Substitutions in a minibinder against a bacterial MmcQ/YjbR family protein

The target is a bacterial DNA-binding protein of the MmcQ/YjbR family. Its sequence, possibly a single domain, is: MRGAGGMDMEGAAKLALALPEVLGGVGETGYANFDVGGKAMAWSYLARPDPKAARVLVPGVLAVRCAKETKAMLLEAAPERFFTDDHYRTYPAVLVRLEAIEAEELDGLLRGAWKTVAPTAVKKRHPHL

The starting design is a helical minibinder of 63 residues: MTEREKFKEYLEKNVDSAKKEYLKYLKETGIGDFLISADTKEEFLFLYRENPDGLFRIYLKLQ

The predicted pose of the binder on its target:
Amino acid sequence: MRGAGGMDMEGAAKLALALPEVLGGVGETGYANFDVGGKAMAWSYLARPDPKAARVLVPGVLAVRCAKETKAMLLEAAPERFFTDDHYRTYPAVLVRLEAIEAEELDGLLRGAWKTVAPTAVKKRHPHL
Amino acid sequence: MTEREKFKEYLEKNVDSAKKEYLKYLKETGIGDFLISADTKEEFLFLYRENPDGLFRIYLKLQ
């Protein structure tokens, strides 16, 4: 298996950009953003190293849009790869440690995010997804 | 000026008001989720540097 069975941000980008009409990419410092119809499916996590500090990019962590019920289930089932913080606590997105998630699972989450945020017209153009 | 040049000028000359406008738009429409981490001007400028195309796509919607 390539690597420790985990992902990196380039791998995540390949999965996200393979979805219909998804725009975005990975910037020079590793910051990632992926949206469809202007609504974000997934994006990089910025965290405070301490309460007084500005947020900084946390490498290898991707926020993925998901329903709050799904988020709660993932957090309970697999805390080694899914987490949240006070800032995200009530937000409909889960934080994913890419090094701990398999490509097939991440692909499923990204497809779910796409279905959640894609405009109706986009979904109608791609009924097989 | 092209729309990209107008966007650059808007962002770079009006950072605090641009940030407020983008965050208001996010709250009203749900567009721009990656901005939920932009509390400060510096954080917003970081996102402008790293995701200019994402901000530009939103700029076009603000027109």

The target site combines aromatic and aliphatic residues (Tyr31, Trp43, Leu46, Tyr88, Tyr91) with basic ones (Lys39, Arg48, Arg55, Arg65) and the acidic Asp35. The binder meets it mainly through helices 3 and 4 and the adjoining loops. All structures are computed, and each binding outcome is a prediction from a modelled interface, not a measurement. Every substitution is made in the binder and compared with the working design, the best one so far.

Trial 1. The predicted interaction between the target and the Glu50Tyr variant suffers greatly. In helix 4, Glu50 hydrogen-bonds to target Thr29 and lies against target Tyr31. The variant cannot be placed reliably on the target, which suggests that a bulky ring is a poor replacement for the carboxylate.

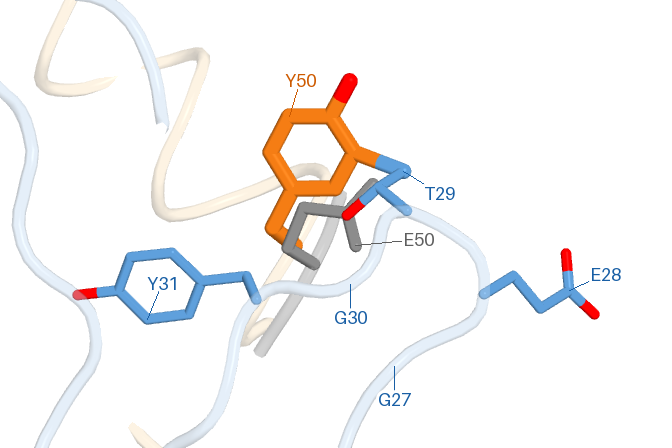
Glu50Tyr is shown with the old side chain gray, the new one orange, and target residues, including Thr29 and Tyr31, blue. In every panel, a dashed line is a polar contact in that particular model; the description keeps to bonds found in a majority of the models.

Trial 2. Ile31Glu, Gly32His, Asp39Tyr and Asn51His, all in loops, are together expected to lower affinity sharply. No dependable binding geometry emerges. Tyrosine cannot keep the salt bridges from Asp39 to target Arg48 and Arg55, a plausible cost, although no substitution is isolated.

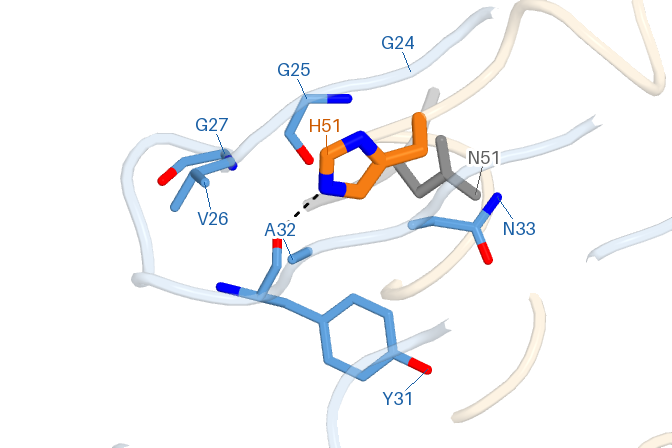
Asn51His is shown near target Tyr31 and Asn33.

Trial 3. Glu43Lys, within the binding region on helix 4, is predicted to strongly disfavor binding. Glu43 engages target Arg55 through a salt bridge and a hydrogen bond to its backbone. The variant's placement is uncertain, but lysine would presumably repel this arginine.

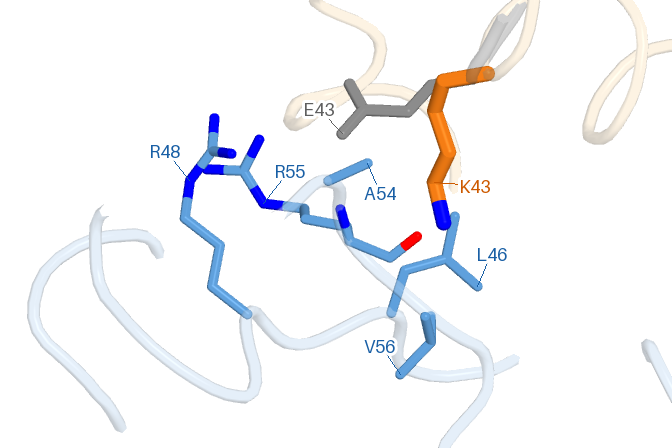
Glu43Lys is overlaid on the earlier pose beside target Arg48 and Arg55.

Trial 4. The expected effect of Gly32Leu, Asp33Ile, Ile36Tyr and Lys61Met is that binding gets much weaker. In helix 3, Asp33 rests on target Ala40 and Trp43, and Ile36 on target Tyr88 and Tyr91. Added bulk may crowd this surface, but without a reliable model the cause is unresolved.

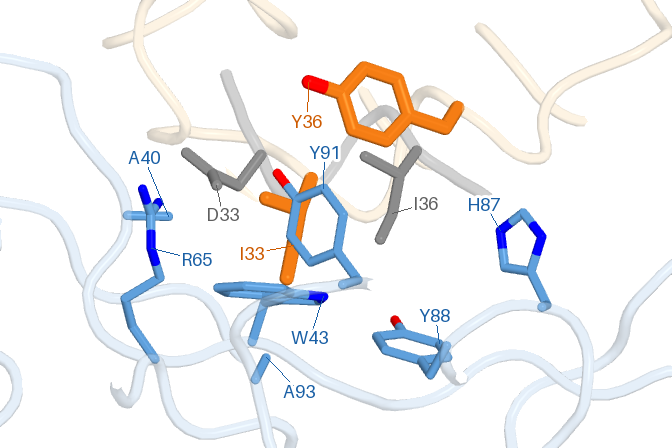
Asp33Ile and Ile36Tyr are overlaid on the earlier pose near target Trp43, Arg65, Tyr88 and Tyr91.

Trial 5. Following Gly54Ser, the complex shows impaired binding in the prediction. Gly54, in helix 5, has no persistent target contact, and the variant has no well-defined placement, so contacts do not explain the loss.

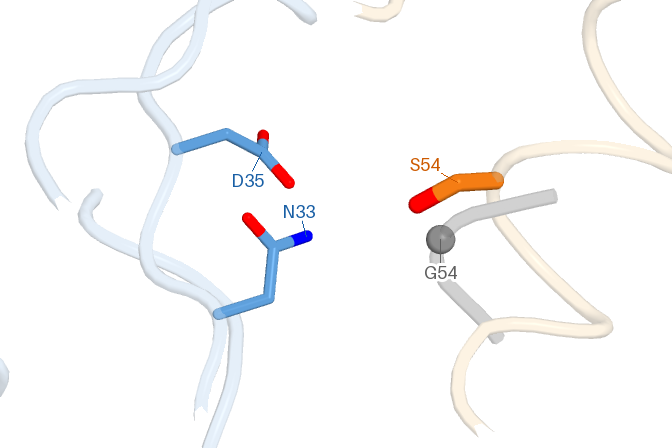
Gly54Ser is shown with target Asn33 and Asp35.

Trial 6. With Leu11Phe, Lys19Arg, Ile31Ala and Gly54Val, the modelled interaction suffers severely. Of the original residues, only Ile31 steadily touches the target, at Gly38 and Lys39. The variant docks unreliably, perhaps because alanine offers less packing or because valine, like serine, is poorly tolerated at position 54.

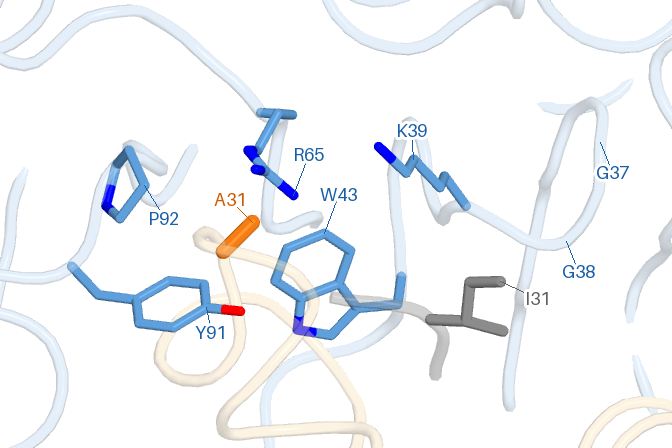
Ile31Ala is overlaid on the earlier pose beside target Gly38 and Lys39.

Trial 7. Ile36Met is expected to lower affinity for the target. Methionine retains the packing against target Tyr88 and Tyr91 and the backbone hydrogen bond to target His87, and adds packing there. However, binder Phe34 loses contact with target Asn33, and binder Arg57 with target Leu23. The more rigid isoleucine may seat helix 3 better.

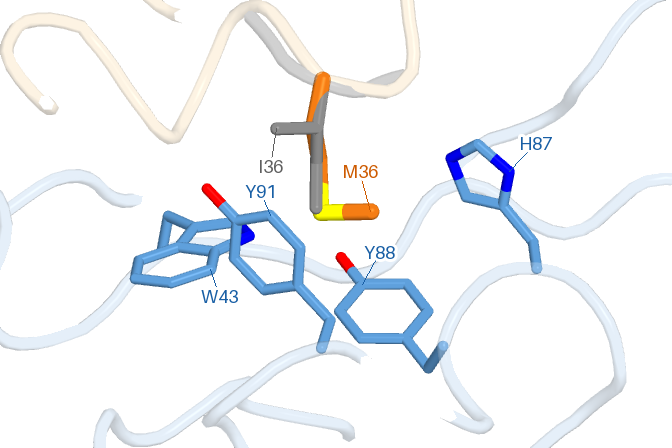
Ile36Met is shown among target His87, Tyr88 and Tyr91.

Trial 8. Ile31Thr, in the loop before helix 3, is predicted to favor binding. Nonpolar contact with target Gly38 and Lys39 gives way to a hydrogen bond to that lysine. Binder Thr29 gains a backbone hydrogen bond to the same residue, and binder Lys61 bonds to the backbone of target Gly37, although binder Phe34 leaves target Asn33. A neutral polar group appears to suit this basic edge. The variant becomes the working design.

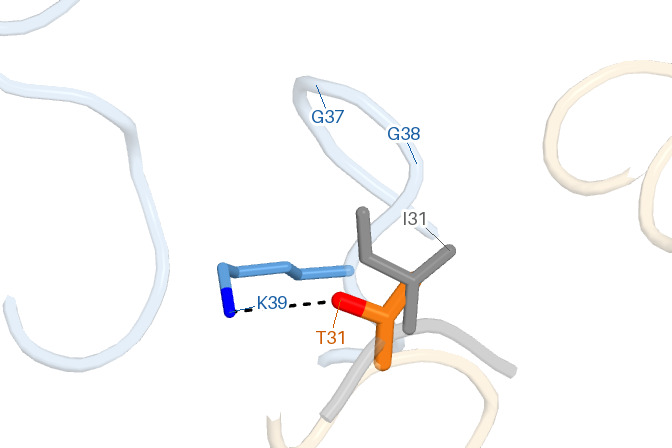
Ile31Thr is shown beside target Gly37, Gly38 and Lys39.

Trial 9. The predicted effect of Thr29Val, Phe34Arg, Ile36Leu and Lys61Arg is much weaker binding. No trustworthy complex results. Exchanging the Phe34 ring, which lies against target Trp43, for a charged group is one possible cause among the four.

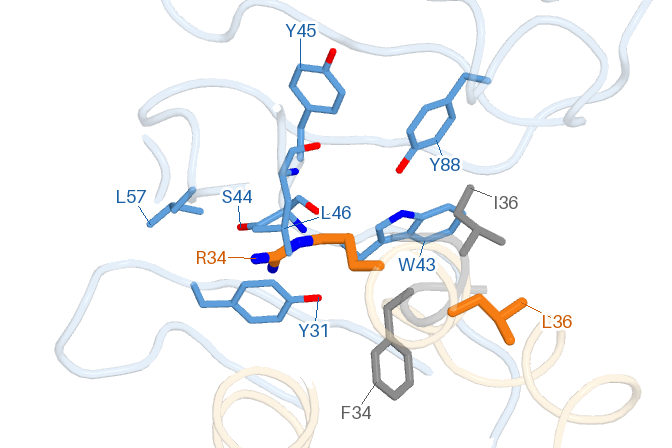
Phe34Arg and Ile36Leu are overlaid on the earlier pose near target Trp43 and Tyr88.

Trial 10. Following Leu26Lys, Ser37Glu, Phe46Asp and Ile58Val, computed binding is greatly impaired. Ser37 and Phe46 both contact target Leu46, a nonpolar residue unlikely to suit two carboxylates. This reading is tentative, since the changes come together and the new contacts are undetermined.

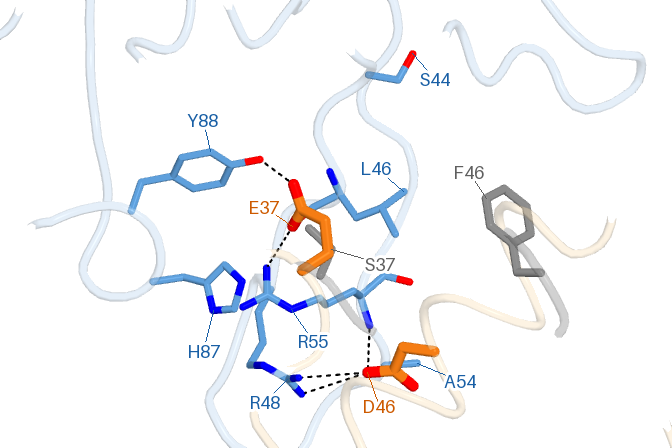
Ser37Glu and Phe46Asp are shown around target Leu46, Arg55 and Tyr88.

Trial 11. The predicted interaction between the target and the Asp33Gly variant benefits greatly. Aspartate forms a salt bridge with target Arg65, hydrogen-bonds to target Tyr91 and presses against target Ala40 and Trp43, whereas glycine only grazes this surface. In exchange, binder Gly30 gains a backbone hydrogen bond to target Tyr91, and binder Phe34 reaches target Ala40. Target Lys39 gains packing from binder Thr31 but loses its bond to binder Thr29. Burying a carboxylate among rings may cost more than its salt bridge repays, and glycine may let the backbone settle closer. The substitution is carried forward.

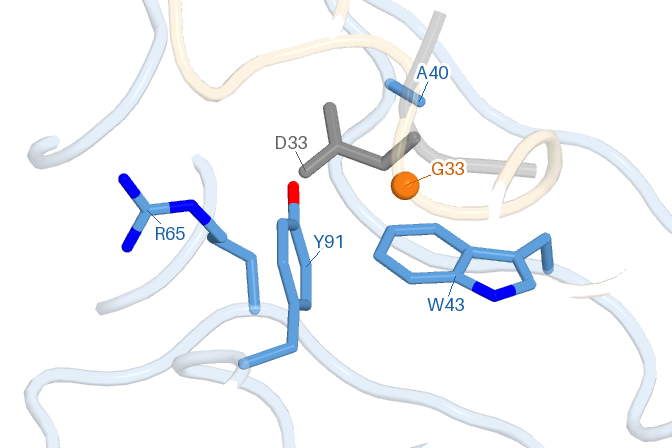
Asp33Gly is shown with target Ala40, Trp43, Arg65 and Tyr91.

Trial 12. Ser37Gln, in helix 3, is expected to lower affinity sharply. Serine touches only target Leu46, while glutamine adds hydrogen bonds to target Tyr88 and the target backbone at Ser44 and Leu46. The binder shifts, however: its Ile36 loses target His87, and its Glu43 loses the salt bridge to target Arg55. These losses apparently outweigh the new bonds.

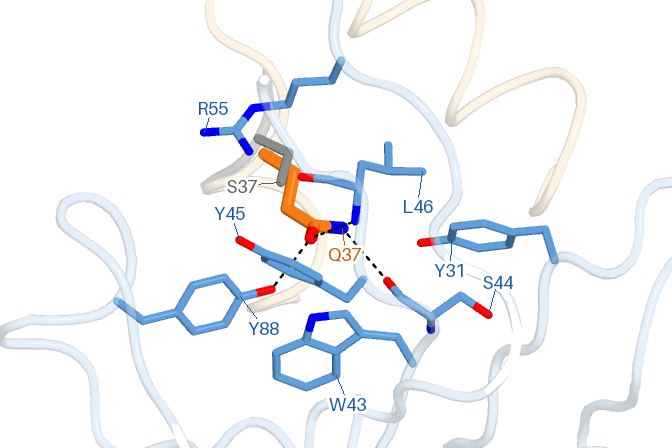
Ser37Gln is shown with target Ser44, Leu46, Arg55 and Tyr88.

Trial 13. Lys19Arg, Thr31His, Ser37Gln and Lys61Leu together are predicted to favor binding. His31 keeps contact with target Lys39, reaches target Val117 and hydrogen-bonds to target Arg65, which also gains a bond from the backbone of binder Gly30. Leu61 stays against target Gly38 without lysine's bond to target Gly37, and Arg19 makes no steady contact. Gln37 forms the same side-chain bonds as in trial 12, now without the accompanying losses. Its value seems to depend on the other substitutions, though none can be credited alone. All four enter the working design.

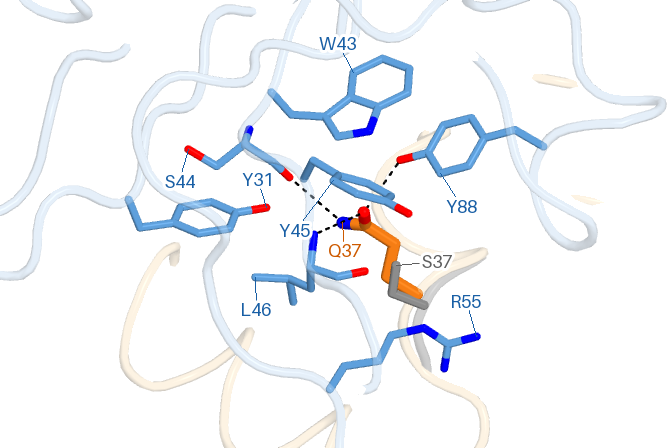
Ser37Gln is shown near target Ser44, Leu46 and Tyr88.

Trial 14. The expected effect of Leu61Ile is that binding gets much weaker. Leucine, in helix 5, lies against target Gly38, whereas the variant finds no reliable placement. Branching next to the backbone may fit this helix poorly, but contacts do not explain so large a loss.

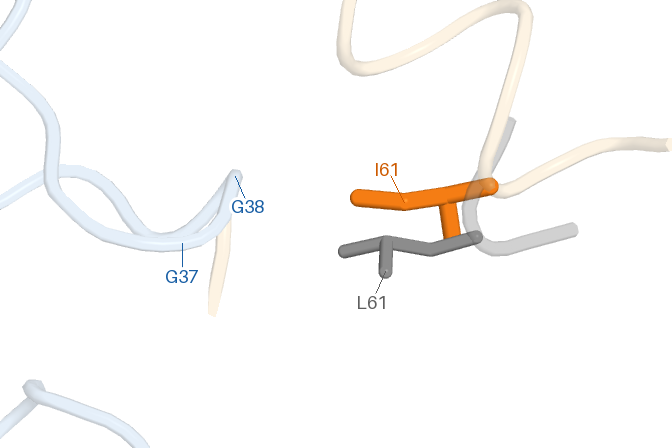
Leu61Ile is shown beside target Gly37 and Gly38.

Trial 15. Following Asn51Ser, in the loop after helix 4, the modelled complex shows greatly impaired binding. Serine keeps a hydrogen bond to target Asn33 but loses the packing against it and target Tyr31. Binder His31 also loses its bond to target Arg65, and binder Gln37 its packing with target Tyr88. Asparagine's size seems to matter alongside its polarity.

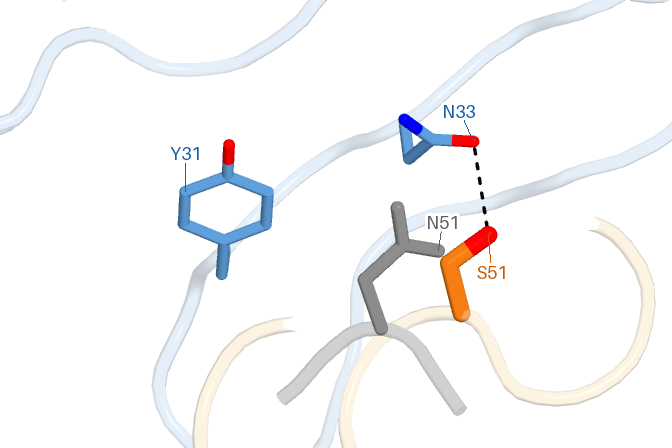
Asn51Ser is shown with target Tyr31 and Asn33.

Trial 16. The computed interaction between the target and the Gly54Ile variant suffers greatly. Glycine only brushes target Asn33 and Asp35. Isoleucine contacts both, but binder Arg57 loses its packing against target Asp35. Together with the serine and valine variants, this suggests that the position needs glycine's small size or backbone freedom.

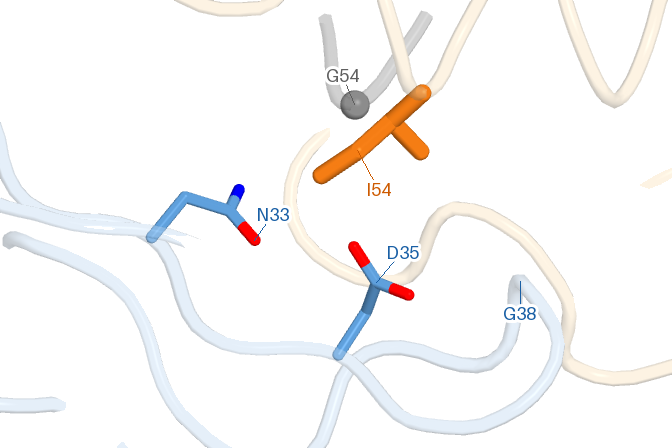
Gly54Ile is shown near target Asn33, Asp35 and Gly38.

Trial 17. Glu43Trp is expected to lower affinity sharply. Tryptophan spreads over target Leu46, Ala54 and Arg55, but forfeits glutamate's salt bridges to target Arg48 and Arg55. Although binder Gln37 gains a bond to target Tyr31, binder Asn51 leaves that ring, and binder His31 loses target Arg65 and Val117. As with lysine, the result implies that this patch prefers a negative charge.

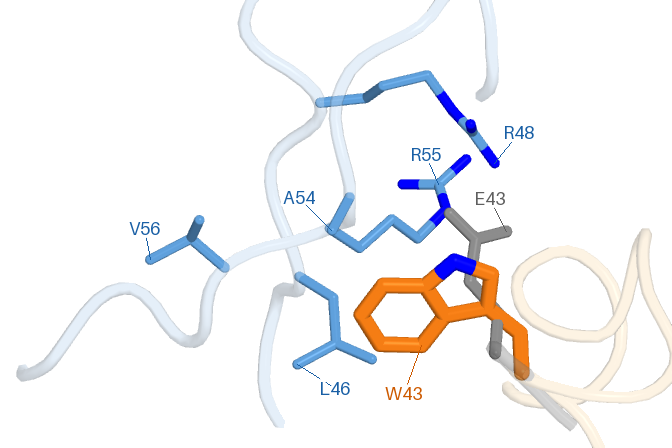
Glu43Trp is shown with target Leu46, Arg48, Ala54 and Arg55.

Trial 18. Gly33Leu, within the binding region, is predicted to strongly disfavor binding. Leucine replaces glycine's backbone hydrogen bond to target Tyr91 with packing against target Trp43, Tyr91 and Pro92. Binder Gly30 loses its bonds to target Arg65 and Tyr91, and binder Leu26 leaves that tyrosine. Since both leucine and aspartate fare worse than glycine, a side chain here probably holds the preceding loop away from the target.

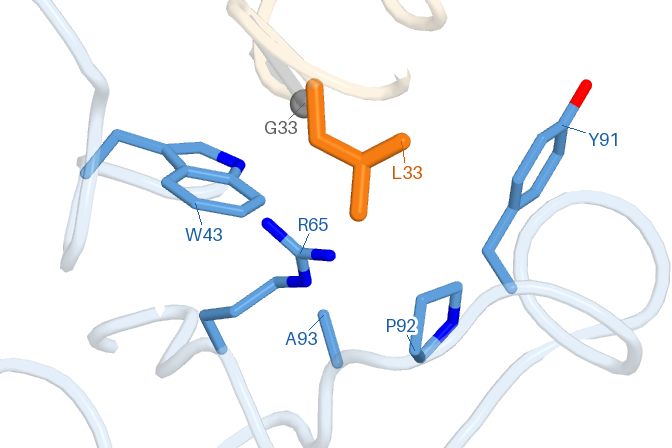
Gly33Leu is shown among target Trp43, Arg65, Tyr91 and Pro92.

The best design overall is that of trial 13, which is predicted to bind far better than the start. It carries Lys19Arg, Ile31His, Asp33Gly, Ser37Gln and Lys61Leu: MTEREKFKEYLEKNVDSARKEYLKYLKETGHGGFLIQADTKEEFLFLYRENPDGLFRIYLLLQ

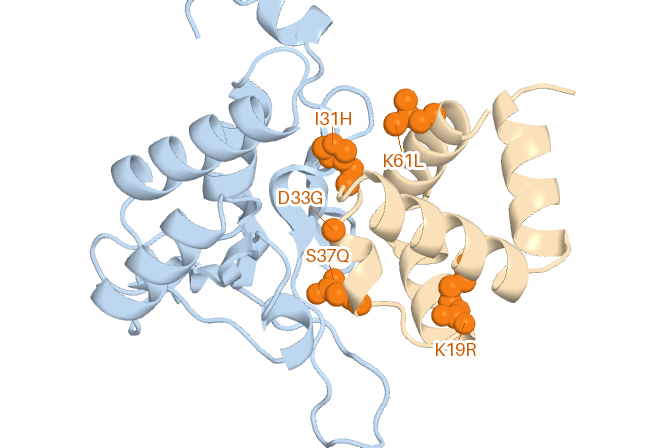
The final complex is shown with the target pale blue, the binder pale orange, and side chains that differ from the start as orange spheres.

Against this target, the predictions favor acidic binder residues at positions 39 and 43, facing target Arg48 and Arg55, and glutamate at 50, beside target Thr29. Nonpolar packing comes from binder Phe34 on target Trp43, binder Ile36 on target Tyr88 and Tyr91, and binder Phe46 on target Leu46. Binder Leu47 on target Tyr31 and the salt bridge from binder Arg57 to target Asp35 also feature, though neither is varied. The models prefer glycine at binder positions 33 and 54, a neutral hydrogen-bonding residue at 31, asparagine at 51, and leucine over isoleucine at 61. Glutamine at 37 is favored only alongside its companion substitutions. The predictions argue against removing the acids at 43 or 50, enlarging either glycine and, less certainly, putting charges in place of the phenylalanines. They generally disfavor new local contacts that displace established ones elsewhere.